Student: The target is a lipocalin-like domain-containing protein from Maribacter, possibly just one domain of it: MRYLFPFLFVMLLGCTDDDLNGDVIIHDIIGKWQLEATKISPGGIVDWTFVDDGVVYEFSKDGTLQLSKWEGCKAPVNGTFAIGEERLYLRFLCNSELYEPVYLISFEESKLILGFLGCIEECSYRFKKID

The starting binder is a 64-residue minibinder: QSAEEELEEILEDFERSGDPEAARERYFRFMQKHSGSLSEEEIRELRREFPEFYREYLRRLAAQ

The two are predicted to dock like this:
């Protein structure tokens, strides 16, 4: 038997952190979330802008997604989602075209924060849980 | 087929057609469809080549 057991423990702990984070995020997002604010910067620092009657995202345990609306699409919009490496991947059809938007995903004070990856400056969307 | 190939086609079609309204719509839809397939450098290039399209794109994102 080798004196490398302590080193092996350290390596195992490092390898499992990403998997645990992915599982926690998936469990945390299940349910209905309503957009309450956006932060879209053309350059420089901006504050949150409140949204009335914002879109509702519903994430289900089976990996299905429903959006209450999406610009130019027949509502509601149905699709799928996946999470990996702190990113949320959406997949849905709108007018026979495939949409695959990707967001950075995080939580702040029980709010879901999505950062759209199609922007150079901040394009953030803050959602409240509404179950 | 790929997001990179679609982007090249959008740029070529705009250069050829010169129709700014069609290009703005294609730009907006492309960015919504493919945000994870573009590198930061590619997005910066799109902004540099089409600064008014990028500003309108942000305005439409804020209106969602």

Where do they meet?

Tutor: The binder's second helix lies against the target's Trp70 and the stretch from Glu97 to Glu100. Its third and fourth helices meet the target's loop from Gly118 to Glu121, and the fourth also reaches Ile40, Pro42, Glu71 and Phe116. All structures and binding outcomes here are computed, not measured. Each variant is built on, and compared with, the best design so far, called the template.

Student: Take Lys33Asn with Glu40Arg. Lys33 forms a salt bridge with the target's Glu97 and touches Tyr99 and the Glu100 backbone, while Glu40 only grazes the target's Ile120.

Tutor: Predicted binding is improved, and this becomes the template. Asn33 hydrogen-bonds to the target's backbone at Leu98 and Glu100, and Arg40 rests on Ile120. The binder's Glu25 and Phe28 also engage the target's Tyr99. A short amide may suit that exposed backbone, and arginine the acidic surroundings, but the two effects aren't separated.

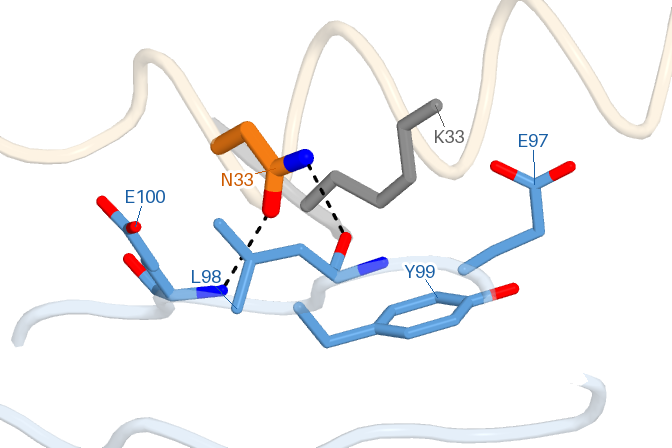
Lys33Asn beside the target's Glu97 to Glu100, with the old side chain gray, the new one orange and target residues blue. Each close-up shows one of several predicted models, with close polar atoms joined by dashes; the text counts only contacts that most of the models share.

Student: What about Ile43Thr with Leu61Arg? Ile43 covers the target's Gly118, Cys119 and Ile120, and Leu61 sits against its Ile40 and Phe116.

Tutor: The variant is far less likely to bind, by the model, and has no reliable pose. Putting polar groups at two greasy contacts is a plausible cause.

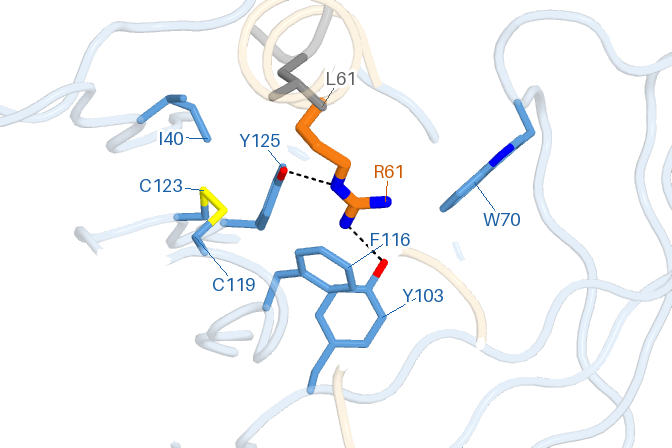
Leu61Arg among the target's Ile40, Phe116 and Tyr125.

Student: Ser35, in a binder loop, hydrogen-bonds to the backbone of the target's Val102 and touches Phe116. What does Ser35Met do?

Tutor: The modelled interaction gets much weaker. Methionine reaches the target's Gly118 instead, and the binder's Glu25 and Phe28 lose their hold on Tyr99. The small hydroxyl probably anchors the loop in a way this longer chain cannot.

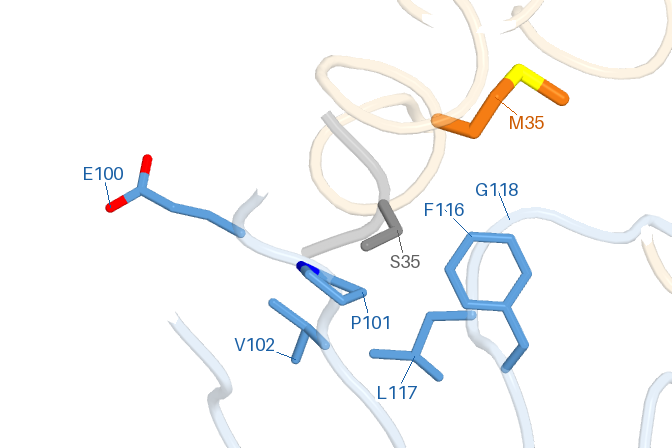
Ser35Met near the target's Val102, Phe116 and Gly118.

Student: And Phe28Ile, Arg47His and Ala63Asp together? Phe28 lies on the target's Trp70 and Tyr99, Arg47 lies on its Ile120, and Ala63 has no lasting contact.

Tutor: The predicted effect is strongly negative. His47 keeps Ile120 and bonds to the target's Gly118 backbone, but Ile28 falls out of contact and Asp63 approaches the target's Glu71. Lost aromatic packing and charge repulsion could both contribute.

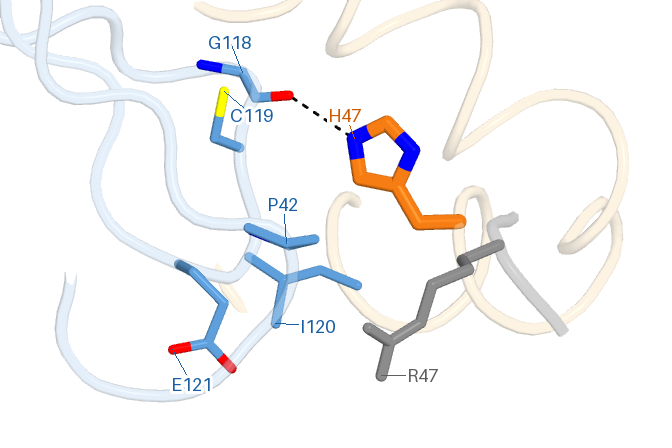
Arg47His beside the target's Gly118, Ile120 and Glu121.

Student: Suppose Ser35Tyr joins Leu61Phe, putting rings where serine meets the target's Val102 and leucine meets its Ile40 and Phe116.

Tutor: That is far inferior by the score, and the model cannot place the binder with confidence. Either ring may be too bulky for its position.

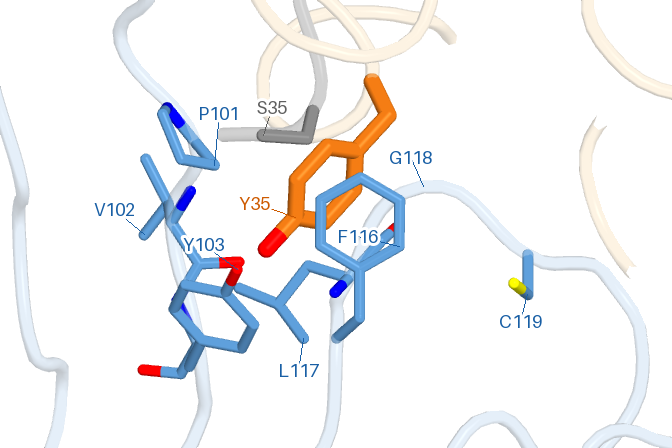
Ser35Tyr, laid onto the earlier design's pose, near the target's Val102, Phe116 and Gly118.

Student: How about Gly36Tyr, Leu58Val and Leu61Ile? Gly36 skims the target's Arg87 and Val102, Leu58 touches its Ile40 and Pro42, and Leu61 its Ile40 and Phe116.

Tutor: Predicted binding is greatly reduced, again without a trustworthy pose. Tyrosine might crowd the loop, and beta-branched residues are less comfortable in helices, but no single replacement can be blamed.

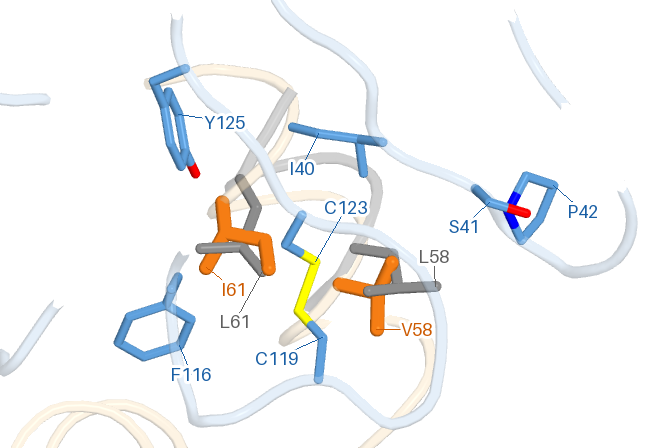
Leu58Val and Leu61Ile beside the target's Ile40, Pro42 and Phe116.

Student: What if Asn33Lys and Arg40Glu restore the starting residues, alongside Leu61Arg? The template's residues there meet the target's Leu98 to Glu100, Ile120, and Ile40 and Phe116, respectively.

Tutor: The modelled interaction is much weaker. Lys33 and Glu40 hardly reach the target. Arg61 keeps Phe116 and hydrogen-bonds to the target's Tyr125, but loses Ile40. Undoing the earlier gain probably explains some of the drop, so arginine's share is uncertain.

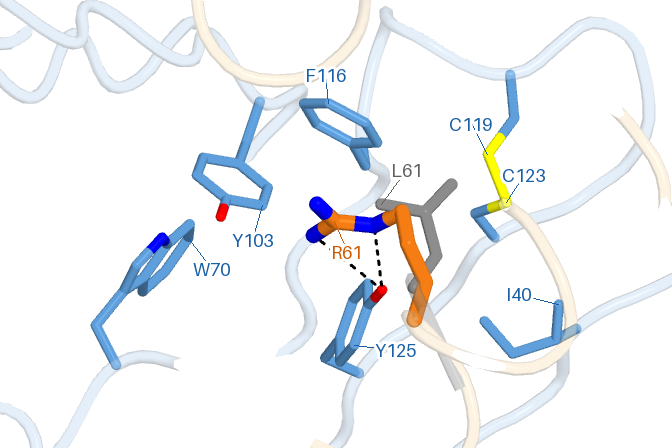
Leu61Arg near the target's Ile40, Phe116 and Tyr125.

Student: Ile43 lies over the target's Gly118, Cys119 and Ile120. How does Ile43Met fare?

Tutor: It is superior by the score and becomes the template. Methionine touches the same residues, so the contacts alone don't explain it. Perhaps a flexible, unbranched chain follows the target's loop more closely.

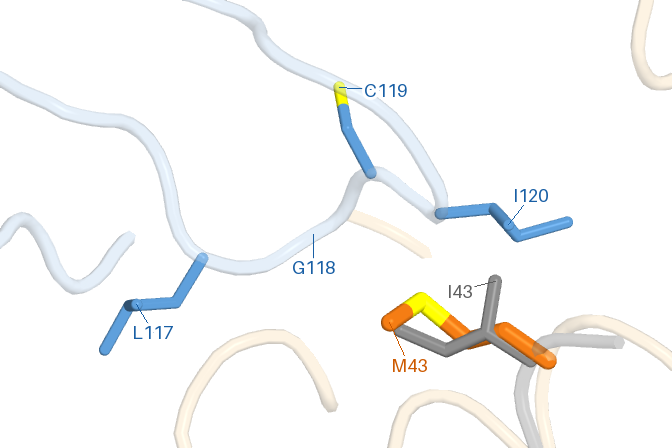
Ile43Met against the target's Gly118, Cys119 and Ile120.

Student: Then consider Gln32Val with Met43Ile. Gln32 touches the target's Trp70, Tyr99 and Phe116, and Met43 covers that same loop.

Tutor: Predicted binding is essentially unchanged, so the template stays. Val32 shifts to the target's Pro101, and Ile43 keeps the loop contacts. Since methionine beat isoleucine on its own, valine may be offsetting a loss.

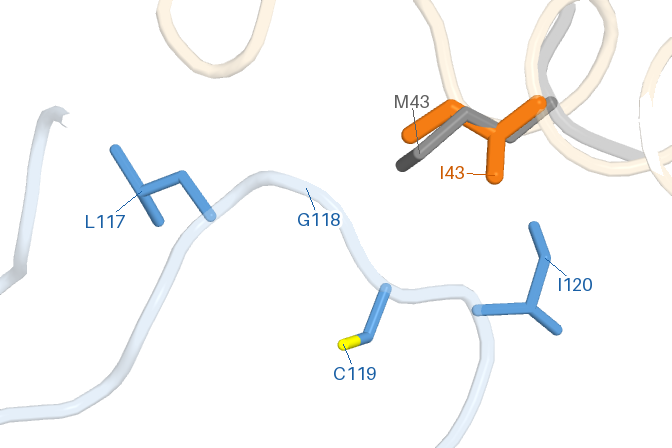
Met43Ile beside the target's Gly118, Cys119 and Ile120.

Student: What of Ser35Thr with Arg60Gln? Ser35 bonds to the target's Val102 backbone, and Arg60 pairs with its Glu71.

Tutor: The model makes this much less likely to bind. Thr35 touches the target's Val102 and Leu117 without making the hydrogen bond, and Gln60 has no stable partner. Even an added methyl may disturb the binder's loop, though the missing salt bridge could matter as much.

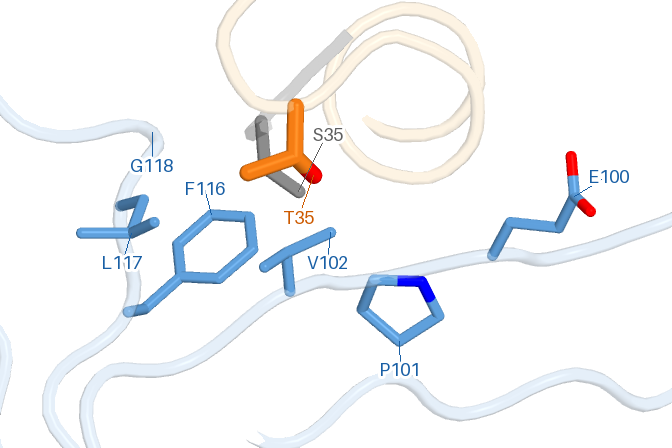
Ser35Thr near the target's Val102, Phe116 and Leu117.

Student: And Arg40Glu with Leu58Phe? Arg40 now hydrogen-bonds to the target's Ile120 backbone, and Leu58 rests on its Ile40 and Pro42.

Tutor: The predicted effect is negative. Phe58 spreads onto the target's Ser41, Cys119 and Cys123, but Glu40 lacks the backbone bond, and the binder's Arg47 and Tyr54 let go of Ile120. The wider contact apparently doesn't repay that looser grip.

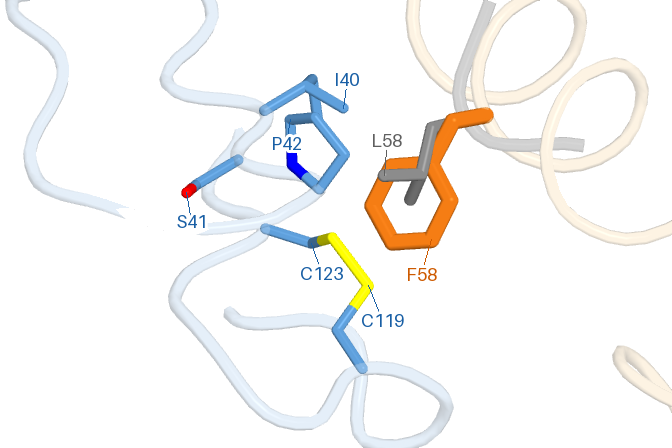
Leu58Phe among the target's Ile40, Pro42, Cys119 and Cys123.

Student: How do Gln32Val, Leu46Ile and Arg55Met do together? Gln32 meets the target's Trp70, Tyr99 and Phe116, while the other two make no consistent contact.

Tutor: The modelled interaction gets stronger, and all three enter the template. Val32 settles on the target's Pro101 and Met55 on its Pro42, while Ile46 stays clear. Nonpolar side chains suit proline rings, which may explain the gain, though no replacement is tested alone.

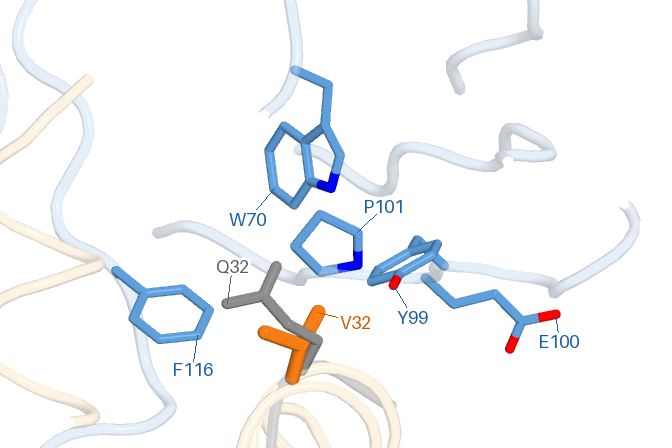
Gln32Val near the target's Trp70, Tyr99 and Pro101.

Student: Take Leu58Ile, Arg60Leu and Leu61Ala. Leu58 touches the target's Ile40 and Pro42, Arg60 its Glu71, and Leu61 its Phe116 and Tyr125.

Tutor: Predicted binding falls sharply. Ile58 retains only Pro42, Leu60 loses the salt bridge, and Ala61 keeps just its backbone bond to Tyr125. The binder's fourth helix seems to surrender too much at once.

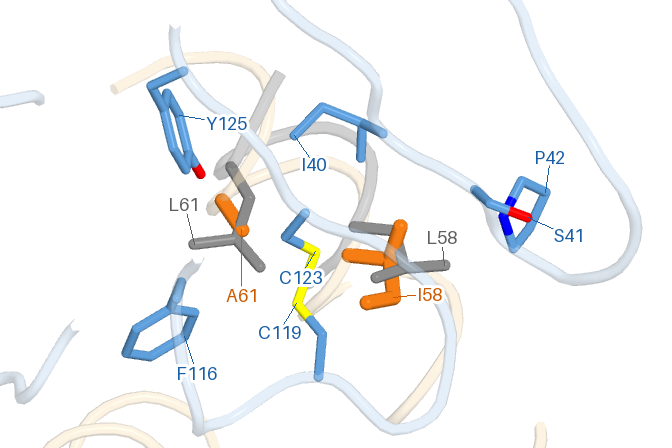
Leu58Ile and Leu61Ala facing the target's Ile40, Pro42, Phe116 and Tyr125.

Student: Gly36 only brushes the target's Arg87 and Val102. What happens with Gly36Val?

Tutor: The variant is inferior by the score. Valine does contact the target's Val102 and Leu117, but the binder's neighboring Ser35 loses both its Val102 bond and its Phe116 contact. Glycine probably permits the loop shape that positions the serine.

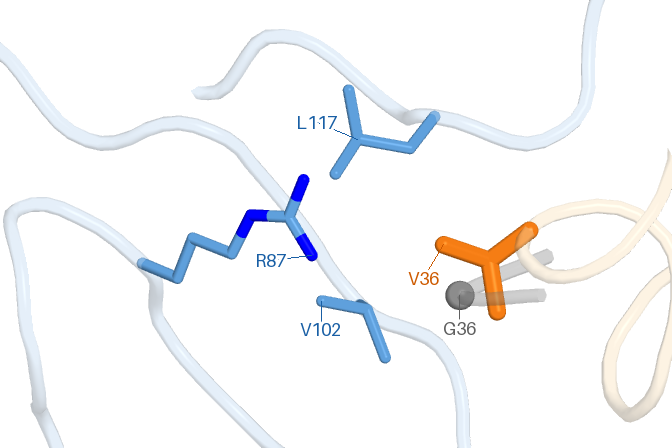
Gly36Val beside the target's Arg87, Val102 and Leu117.

Student: Glu25 hydrogen-bonds to the target's Tyr99. What about Glu25His?

Tutor: The predicted effect is about neutral, and the template keeps glutamate. His25 bonds to the target's Glu97, while the binder's Arg29 exchanges its Glu97 salt bridge for a bond to the Leu98 backbone. It looks like an even trade.

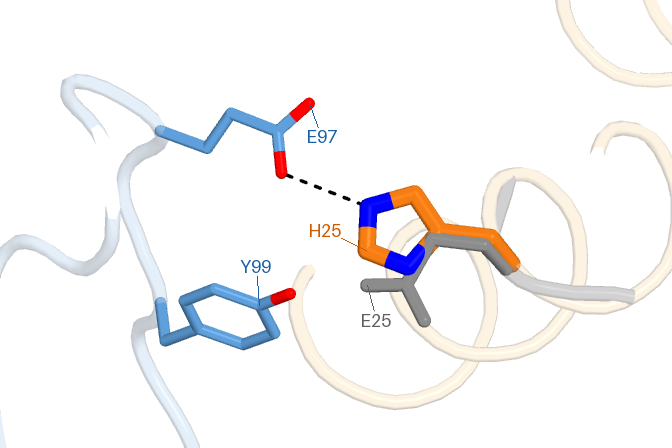
Glu25His near the target's Glu97 and Tyr99.

Student: And Arg40Ile with Tyr57Trp? Arg40 bonds to the target's backbone at Ile120, and Tyr57 does so at Gly118.

Tutor: The modelled interaction weakens greatly. Ile40 of the binder scarcely reaches the target, and Trp57 leans on the target's Phe116. Both backbone bonds disappear, suggesting that this target loop needs well-placed hydrogen-bond donors as well as nonpolar cover.

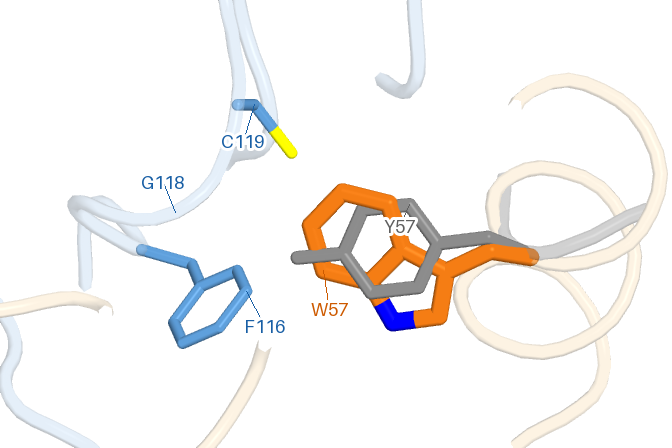
Tyr57Trp beside the target's Phe116, Gly118 and Cys119.

Student: What does Leu61Phe do with Gln64Phe? Leu61 touches the target's Phe116, while Gln64 rests on its Tyr125 and bonds backbone to backbone with its Val55.

Tutor: Binding becomes far less likely, by the model. Phe61 keeps Phe116 but drops its backbone bond to Tyr125, Phe64 moves to the target's Trp70, and the binder's Arg60 loses its salt bridge. The rings may push the end of the helix out of place.

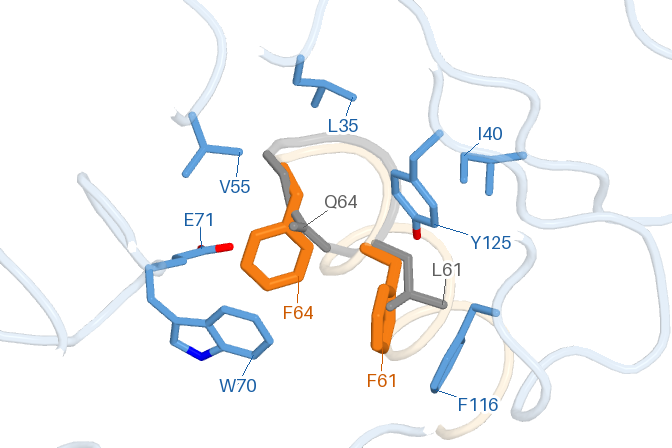
Leu61Phe and Gln64Phe among the target's Val55, Trp70, Phe116 and Tyr125.

Student: How about Arg44Gln with Leu61Val? Arg44 lies on the target's Ile120, and Leu61 meets its Phe116 and Tyr125.

Tutor: The two designs are about level by the score, so the template stands. Gln44 still touches Ile120, and Val61 keeps both partners while adding the target's Cys123. A compact aliphatic residue seems sufficient there, so beta-branching alone is unlikely to explain the earlier variant containing Ile61.

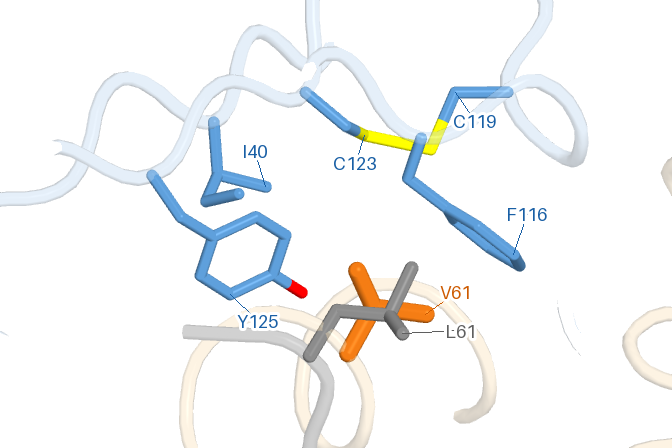
Leu61Val near the target's Phe116, Cys123 and Tyr125.

Student: And Asn33Lys by itself? Asn33 bonds to the target's backbone at Leu98 and Glu100 and touches Tyr99.

Tutor: Predicted binding is reduced. Lysine makes only a glancing contact with Glu100. This isolates the position and supports the idea that a short amide gripping the backbone serves better here than a long, charged chain.

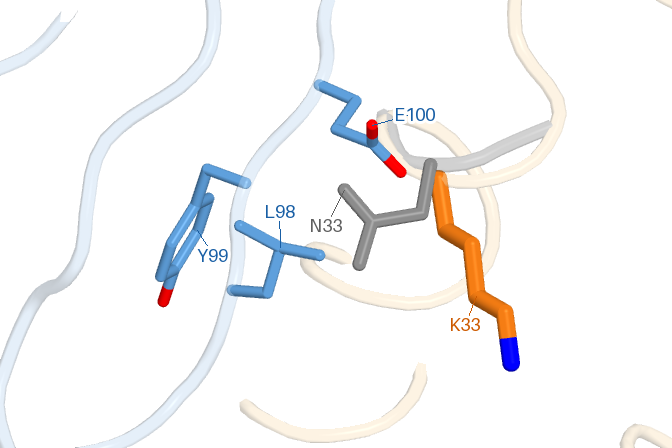
Asn33Lys beside the target's Leu98, Tyr99 and Glu100.

Student: Which design is best overall?

Tutor: The template carrying Gln32Val, Lys33Asn, Glu40Arg, Ile43Met, Leu46Ile and Arg55Met. Its predicted binding is greatly improved over the start, and its modelled interface is confident. Its sequence is: QSAEEELEEILEDFERSGDPEAARERYFRFMVNHSGSLSREEMREIRREFPEFYMEYLRRLAAQ

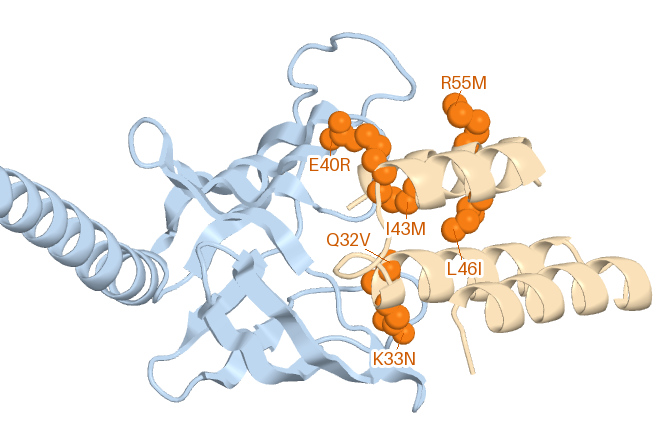
The whole final complex, with the target pale blue, the binder pale orange and side chains that differ from the start as orange spheres.

Student: So what does this target want from a binder?

Tutor: The predictions favor small polar side chains that reach its backbone: the binder's Asn33 at Leu98 and Glu100, and Ser35 at Val102, with Gly36 beside it. Single replacements support those choices, along with Met43 on the target's Gly118 to Ile120 loop.

The remaining evidence comes from combined replacements and is less certain. It favors the binder's Arg40, Tyr54 and Tyr57 as donors to that loop, Phe28 against the target's Trp70 and Tyr99, and Arg60 opposite its Glu71. Nonpolar Val32, Met55 and Leu58 cover the target's Pro101, Pro42 and Ile40, and leucine or valine at binder position 61 fits against Phe116. Binder positions 25 and 44 appear more forgiving.

The predictions argue against enlarging binder positions 35 and 36, placing arginine or an aromatic ring at 61, bringing an acid near the target's Glu71, and giving up backbone hydrogen bonds for extra bulk.